# Reading an antibody interface on an SdpI/YhfL protein

The target, an SdpI/YhfL family protein from Chitinophaga: MKEIIQSTYFNASLLAGIVFLTMGFFIRRFPPKSKNTWYGYRSTLSTKNTAMWYAANNHAAYISRRLGTLLIIFGIGCAIFFTRQTEVFFYCTITPVIMSVLYMAGYTEWRLSQEFDEEGNRMEE

The starting binder, an antibody Fv: VH: QVQLVQSGAEVKKPGASVKVSCKAFGYTFTSYTIHWVRQAPGQGLEWVGWISPKSGRTNYAQKFQGRVTMTRDTSISTAYMELSRLRSDDTAVYYCARNEYDDLTFDIWGQGTMVTVSS VL: DIQMTQSPSSVSASVGDRVTIACRASESILNLLNWYQQRPGKAPQLLIYAADNLESGVPSRFSGSGSGTDFTLTINSLQPEDFATYYCQQHWGKSATFGGGTKLEIK

Predicted structure:
């Protein structure tokens, strides 16, 4: 236990990357069927109607897998490059996690705003 | 009490235009998209397009692009579909239908308007 | 526009039979596909929405499945009232297009 926690492989990017990848595959395999489901990407836009709900969760699942893979690769790279868990190591591994959360939300909301109008009607084929 | 009432049957010659009306009763007209669907005698359902009564935005099936115009008058809760340059194969029953946003289904249909195009 | 291809165009079956009707979309529509039943002289009635959700009041012998481009409607143990025409309809795209229909006839 203590040796795992003190390893440079115990870092925010690697852990969050595993979570993002797992969550993305879970939503892909078990897509939430309605906005009343206890899980799924939830925002004002995503809950507007059934089409927006499915679209949002499809986009979120997709980008979550991409970001998860990138975070895992980056976290392993940091674990190899740094010899110990310094303050710089902590900031280098947590900053990409924060940026990935923001990017996932921004990407999903951007895709919804391009695909649907203000009334929830699909604009793209 | 919720219903869509359409205008009466029409007989037109090839090359003419027809305008079918669809009046909404018993619900807030601007809250639901109106879709138009036609059915030729003995044939299947064919989607024509939709109009948002709130914004006036429309979308037409590729087959009808350039020949169909959908409008609405929110003061009398009525949607219109105008089909120009009529051909004999445009002979069909034309339905209006209300779109339920949450489930994206057609929950209320008009009674249909028979449009006959004969030379 | 998203094109919907429905097969077969007609099927003859007996009461108690199991019937499967297929519908294919020209591009992915995720699972936003509806099934309608139309009896002669009547407007269509919704059976299934979002590929596999039974509309309220629809008998449990009806079921739907599929996602993406390939969808099926299955009727287990046909009843006399099930002889009608069935349409699939996508509502994912900007358009809301219908399949060509499948007429279910008594054998």
């Amino acid at each position: 236990m203590k040796e795992i926690i003190q390893s440079t492989y115990f870092n925010a990017s690697l852990l969050a990357g595993i979570v993002f990848l797992t969550m993305g595959f879970f939503i892909r395999r078990f897509p939430p069927k309605s906005k009343n489901t206890w899980y799924g990407y939830r925002s004002t836009l995503s809950t507007k109607n059934t089409a927006m709900w499915y679209a949002a969760n499809n986009h979120a699942a997709y980008i979550s897998r991409r970001l998860g893979t990138l975070l895992i690769i980056f976290g392993i790279g940091c674990a190899i490059f740094f010899t110990r868990q310094t303050e710089v190591f902590f900031y280098c591994t947590i900053t990409p996690v924060i940026m990935s959360v923001l990017y996932m939300a921004g990407y999903t909301e951007w895709r919804l705003s391009q695909e649907f109008d203000e009334e929830g009607n699909r604009m793209e084929e | 009490q919720v219903q869509l009432v359409q205008s009466g049957a029409e007989v037109k010659k090839p090359g003419a235009s027809v305008k079918v009306s669809c009046k909404a009763f018993g619900y807030t007209f601007t809250s639901y998209t109106i879709h138009w669907v036609r059915q030729a005698p003995g044939q299947g359902l064919e989607w024509v397009g939709w109009i948002s009564p709130k914004s006036g935005r429309t979308n037409y099936a590729q087959k009808f692009q350039g020949r169909v115009t959908m409008t609405r008058d929110t003061s009398i809760s009525t949607a219109y579909m105008e089909l120009s340059r009529l051909r004999s194969d445009d002979t069909a029953v034309y339905y209006c239908a209300r779109n339920e946003y949450d489930d994206l289904t057609f929950d209320i249909w008009g009674q249909g308007t028979m449009v006959t195009v004969s030379s | 526009d998203i094109q919907m291809t429905q097969s077969p165009s007609s099927v003859s079956a007996s009461v108690g039979d199991r019937v499967t009707i297929a519908c294919r979309a020209s591009e992915s529509i995720l699972n936003l596909l509806n099934w309608y039943q139309q009896r002669p002289g009547k407007a269509p009635q919704l059976l299934i929405y979002a590929a596999d959700n039974l509309e309220s009041g629809v008998p449990s012998r009806f079921s739907g499945s599929g996602s993406g481009t390939d969808f099926t409607l299955t009727i287990n143990s046909l009843q006399p009232e099930d002889f009608a025409t069935y349409y699939c309809q996508q509502h994912w795209g900007k358009s809301a297009t219908f399949g060509g229909g499948t007429k279910l006839e008594i054998k």

The site combined a largely helical stretch of the target, from Lys48 to Asn58, with loop residues around Lys33 and an acid-rich loop from Asp117 to Glu125. Numbering runs sequentially along each chain rather than following an antibody scheme.

All structures and binding effects here were computed, not measured. Each mutant made one swap in the best design so far and was compared with that design.

## The target helix and its flanks

Light-chain L30Y made the binder stickier toward the target in the prediction, and was carried forward. In CDR-L1, Leu30 had rested against target Tyr54 and Asn58. The new tyrosine lay against Tyr54, where an aromatic partner may have fitted better. Elsewhere, light-chain Asp1 lost an unfavorable approach to the similarly charged target Glu125, and light-chain Lys94 also lost touch with Glu125, so the benefit may not have been purely local.

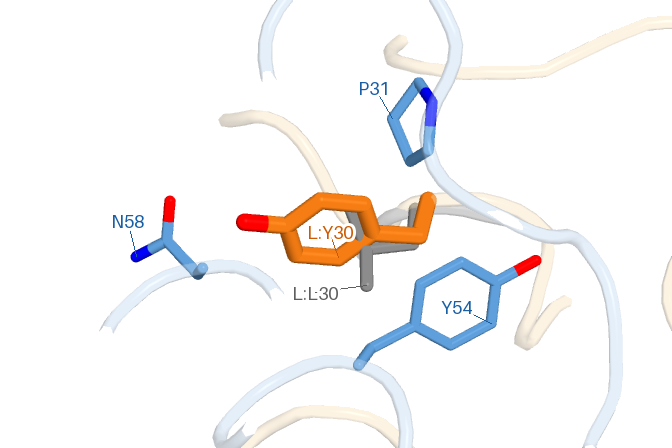
Light-chain L30Y beside target Tyr54 and Asn58, with the old side chain overlaid in gray, the new one in orange and target residues in blue. Only one of the repeated predictions is pictured each time, with dashes for its possible hydrogen bonds; the discussion ignores those that don't recur across predictions.

The computed verdict on heavy-chain D102E was neutral, so aspartate stayed. Either acid at this CDR-H3 position formed a salt bridge with target Lys35 and the same backbone hydrogen bonds with target Thr50. The extra methylene apparently added nothing useful.

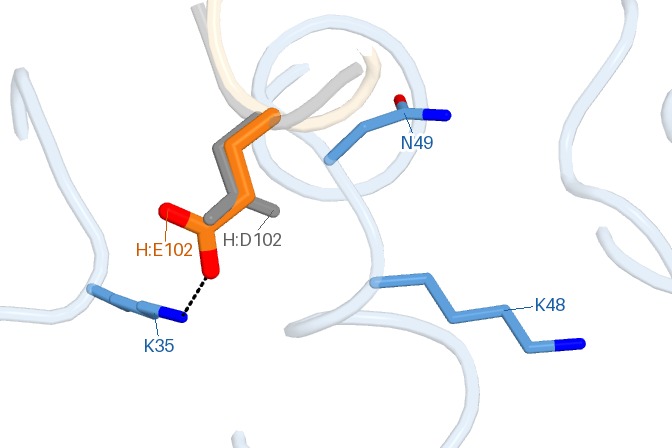
Heavy-chain D102E with target Lys35, Lys48 and Asn49.

Light-chain K94R appeared to have little effect on predicted binding and was set aside. In CDR-L3, the lysine had touched target Met123, whereas arginine lay against Arg122 and Glu124. The swap kept the positive charge and seemed to trade contacts of similar worth.

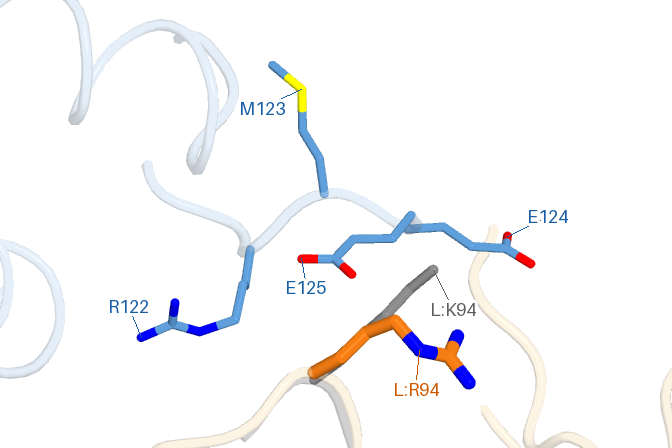
Light-chain K94R beside the target loop from Arg122 to Glu125.

Predicted affinity improved with light-chain N31G, and the swap was kept. Asn31 in CDR-L1 had leaned on target Tyr54 and hydrogen-bonded to it, while glycine hardly reached it. However, neighboring light-chain Leu32 regained a contact with Tyr54 that it had made in the starting design. Removing the asparagine may have let the loop settle better against the ring, outweighing the lost hydrogen bond.

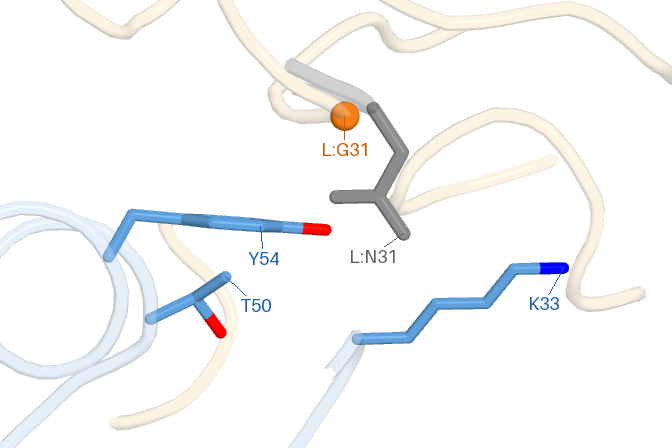
Light-chain N31G with target Lys33, Thr50 and Tyr54.

## CDR-H2 and the light-chain loops

The binder bearing heavy-chain S52N was predicted to hold the target less tightly than the best design so far, and was dropped. Ser52 in CDR-H2 had hydrogen-bonded to target Glu119, but asparagine only grazed Glu119 and Asn121. A new contact between heavy-chain Arg57 and target Met123 did not make up the difference. The longer amide probably could not reproduce the geometry of the short hydroxyl.

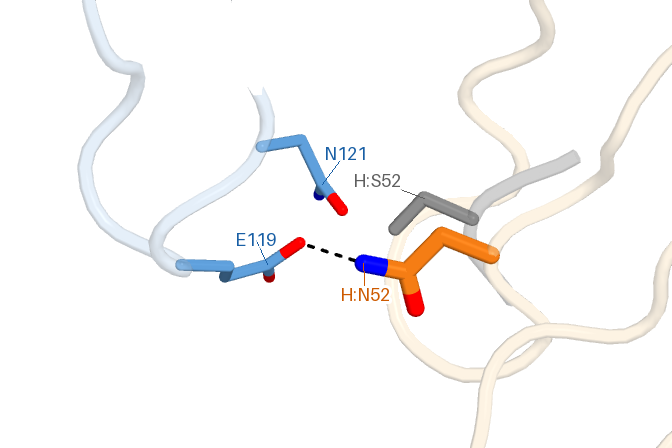
Heavy-chain S52N with target Glu119 and Asn121.

For light-chain K94Y, the predicted outcome was essentially unchanged affinity, and lysine remained. In the current model Lys94 touched target Glu124. Tyrosine kept that contact and added Arg122, but covering more of the loop brought no evident reward.

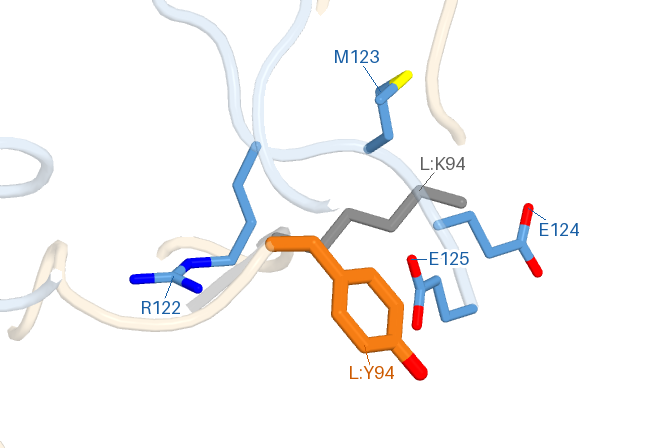
Light-chain K94Y with target Arg122, Met123, Glu124 and Glu125.

Light-chain L32Y left the modelled binder far less sticky and was rejected. Leu32 in CDR-L1 had nestled against Thr50, Ala51 and Tyr54 on the target helix. The mutant could not be placed reliably, so its contacts were unknown. A plausible reading is that a long, rigid ring did not fit a spot suited to leucine.

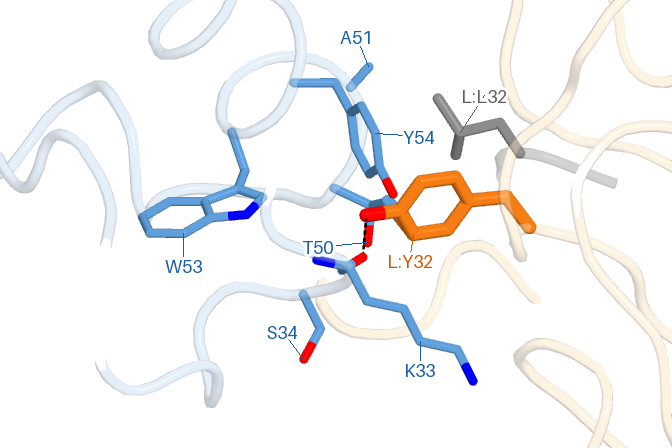
Light-chain L32Y near target Thr50, Ala51, Trp53 and Tyr54.

Heavy-chain S52Y was judged detrimental to predicted binding, so serine stayed. Tyrosine still hydrogen-bonded to target Glu119 and also pressed against it, so the contacts alone did not explain the loss. Accommodating the ring may have carried a cost of its own.

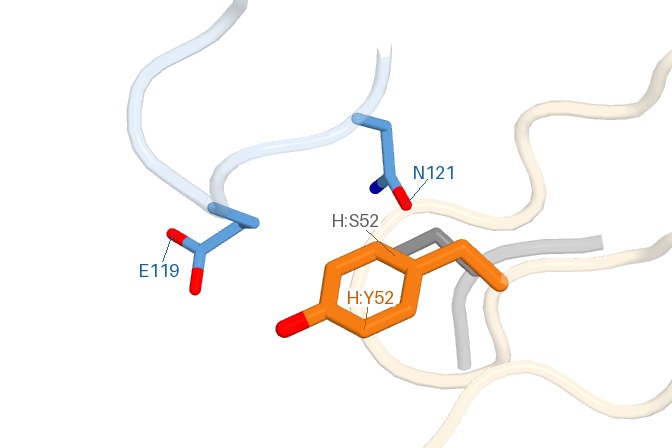
Heavy-chain S52Y with target Glu119 and Asn121.

Light-chain W92D appeared to impair modelled binding severely and was discarded. Trp92 in CDR-L3 had spanned both main parts of the site, touching target Ala51, Tyr54 and Ala55 in the helix and Arg122 in the loop, with a backbone hydrogen bond to Arg122 as well. The aspartate mutant gave no trustworthy arrangement of the complex. A small, charged group was presumably a poor substitute for a broad ring on this largely nonpolar patch.

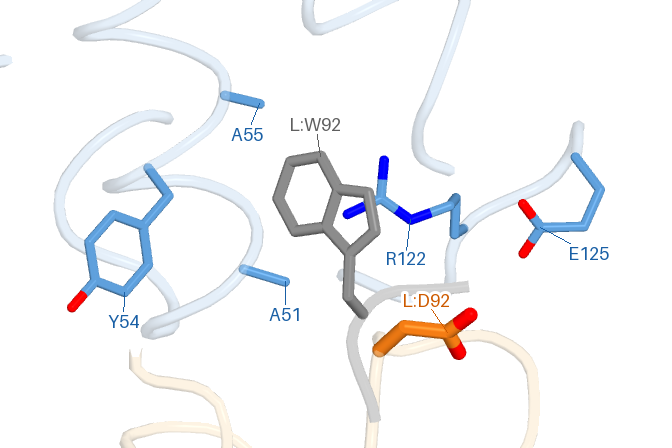
Light-chain W92D with target Ala51, Tyr54, Ala55, Arg122 and Glu125.

Predicted affinity was also badly compromised by light-chain W92V, and tryptophan was retained. Again, the binder's position was too uncertain to assign contacts. Since valine is nonpolar, this suggested that hydrophobicity alone was not enough, and that tryptophan's reach from helix to loop mattered.

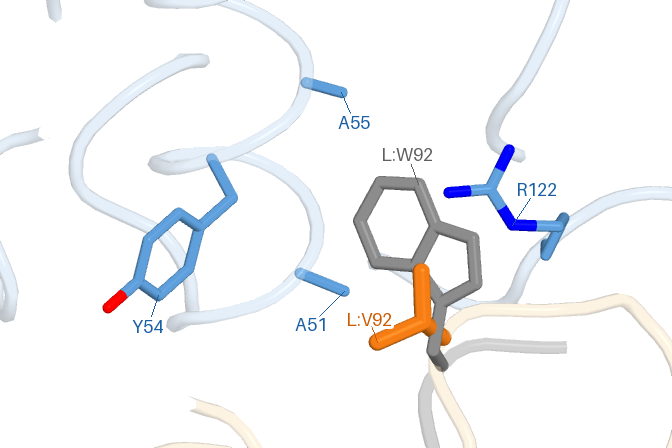
Light-chain W92V with target Ala51, Tyr54, Ala55 and Arg122.

## The acidic patch from Asp117 to Glu119

With heavy-chain S52R, the binder was expected to engage the target far less tightly than the best design so far, and the swap was dropped. Arginine gave up serine's hydrogen bond to target Glu119 for a salt bridge with Asp117 and a contact with Asn121. Those partners had already been in use: heavy-chain Arg57 lost its salt bridge to Asp117, and heavy-chain Trp50 lost its contact with Asn121. The newcomer seemed to compete with its own neighbors.

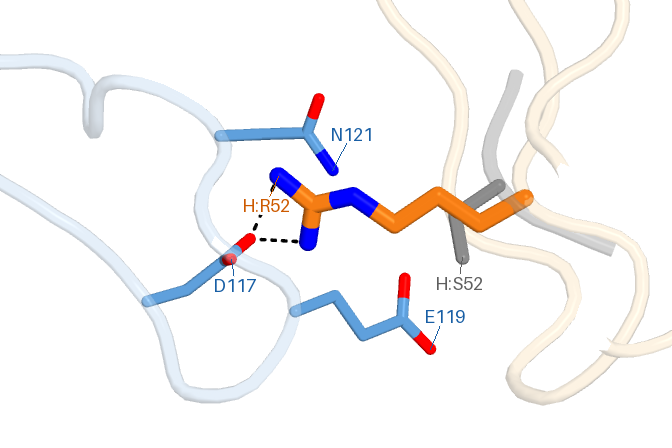
Heavy-chain S52R with target Asp117, Glu119 and Asn121.

The prediction for heavy-chain S55T was no real change in affinity, so it was not adopted. In this model, Ser55 in CDR-H2 only brushed target Glu119, and threonine made similarly faint contact with Glu118 and Glu119. There appeared to be room for the added methyl group, but little for it to do.

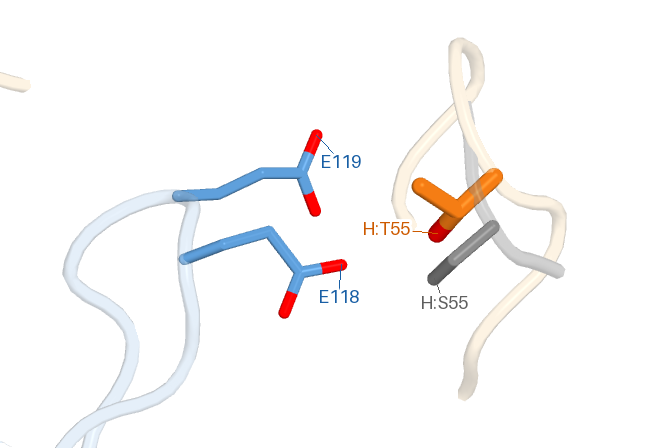
Heavy-chain S55T with target Glu118 and Glu119.

Heavy-chain S52K rendered the binder much less sticky in the prediction and was rejected. Like arginine, lysine exchanged the hydrogen bond to target Glu119 for a salt bridge with Asp117 and contact with Asn121, while heavy-chain Arg57 and Trp50 lost the same interactions as before. Amide, aromatic and basic replacements had all fared worse than serine, pointing to size as the likely shared problem.

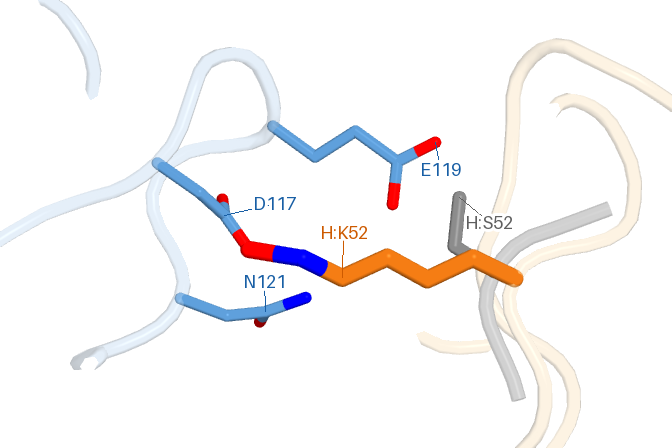
Heavy-chain S52K with target Asp117, Glu119 and Asn121.

## CDR-H3 and the light-chain rim

Heavy-chain Y101P came out as beneficial for computed binding and was carried forward. Tyr101 in CDR-H3 had lain against target Lys48 and Glu119, whereas proline only skimmed Lys48 and Asn49. Direct contacts did not explain the gain. Proline restricts the backbone, and may have steadied the loop that presented heavy-chain Asp102 to target Thr50.

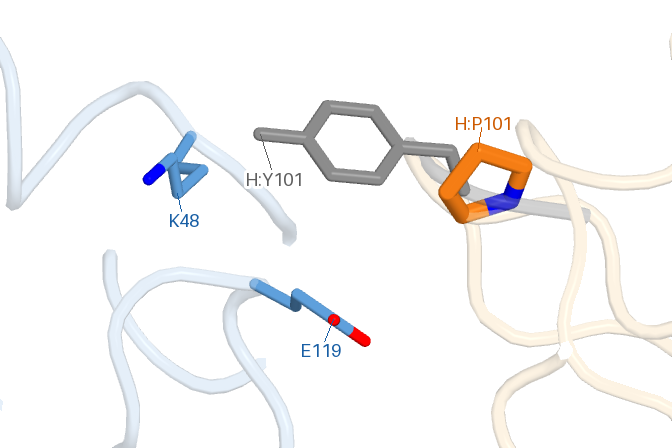
Heavy-chain Y101P with target Lys48 and Glu119.

Light-chain G31M seemed to make little difference to predicted binding, so glycine stayed. Methionine reached target Lys33 and Tyr54, where glycine had scarcely met Tyr54. That such a long side chain was tolerated suggested that N31G had helped by removing something unfavorable about asparagine, rather than simply by making space.

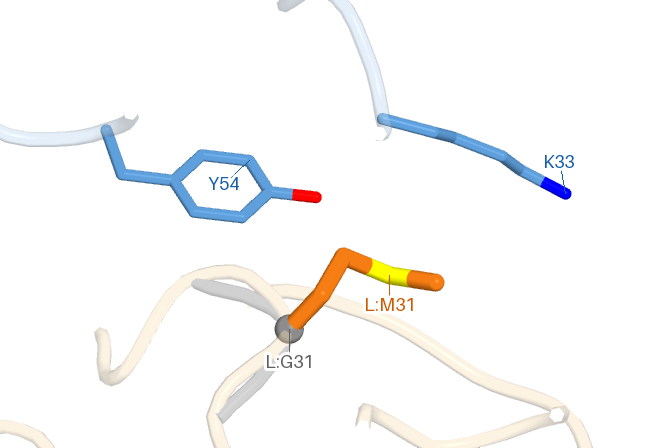
Light-chain G31M with target Lys33 and Tyr54.

Predicted affinity was effectively unaltered by light-chain K94Y, now tested alongside heavy-chain Pro101, and lysine was kept. Here Lys94 touched target Met123, while tyrosine extended across Met123, Glu124 and Glu125. As before, extra contact with this end of the target appeared to count for little.

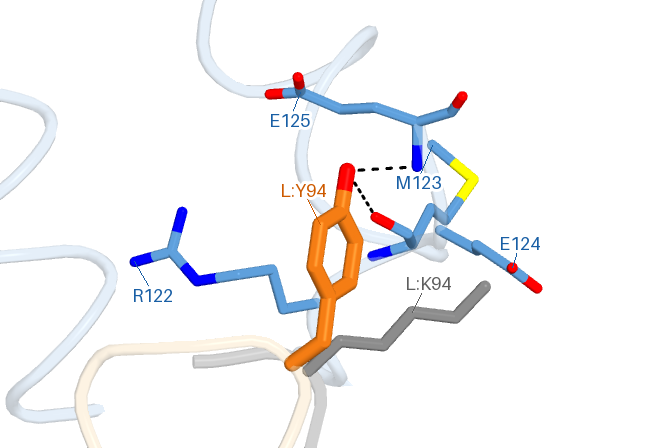
Light-chain K94Y beside target residues Arg122 to Glu125.

## The whole interface

The best design overall combined light-chain L30Y+N31G with heavy-chain Y101P. Its predicted binding was far better than that of the start, although the modelled interface was only moderately confident.

Its sequence: VH: QVQLVQSGAEVKKPGASVKVSCKAFGYTFTSYTIHWVRQAPGQGLEWVGWISPKSGRTNYAQKFQGRVTMTRDTSISTAYMELSRLRSDDTAVYYCARNEPDDLTFDIWGQGTMVTVSS VL: DIQMTQSPSSVSASVGDRVTIACRASESIYGLLNWYQQRPGKAPQLLIYAADNLESGVPSRFSGSGSGTDFTLTINSLQPEDFATYYCQQHWGKSATFGGGTKLEIK

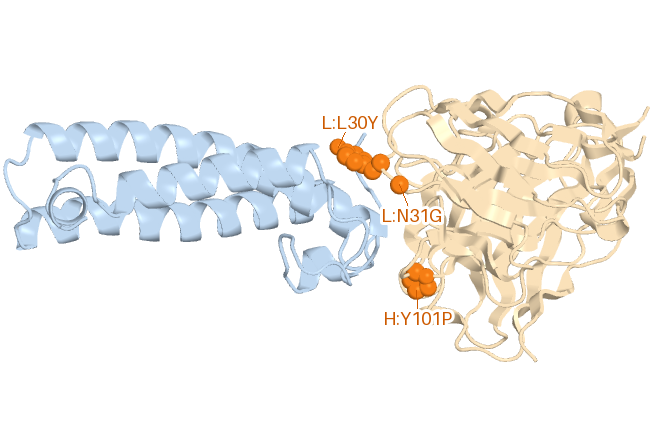
The final complex, with the target in pale blue, the binder in pale orange and the side chains that differ from the start as orange spheres.

On the target helix, the predictions favor well-fitted nonpolar and aromatic side chains. Light-chain Leu32 covered target Thr50, Ala51 and Tyr54, while light-chain Trp92 linked the helix to target Arg122. Tyrosine was preferred to leucine at light-chain position 30, where in the final model it lay against target Tyr54 and hydrogen-bonded to Asn58. At light-chain position 31, glycine beat asparagine and methionine did about as well as glycine.

At the acidic loop, the predictions favor a small hydroxyl at heavy-chain position 52, bonding to target Glu119 while leaving Asn121 to heavy-chain Trp50 and Asp117 to heavy-chain Arg57. In CDR-H3, they favor proline over tyrosine at 101 and accept either acid at 102. Heavy-chain position 55 and light-chain position 94 tolerated the swaps tried. Heavy-chain Leu104, against target Asn49 and Ala51, and light-chain Asp52, paired with target Lys33, also contributed contacts but were not varied.

The predictions argue against replacing light-chain Trp92 with a small residue, putting a bulky ring at light-chain position 32, or enlarging heavy-chain Ser52, even with a positive charge that looks well matched to the target's acids.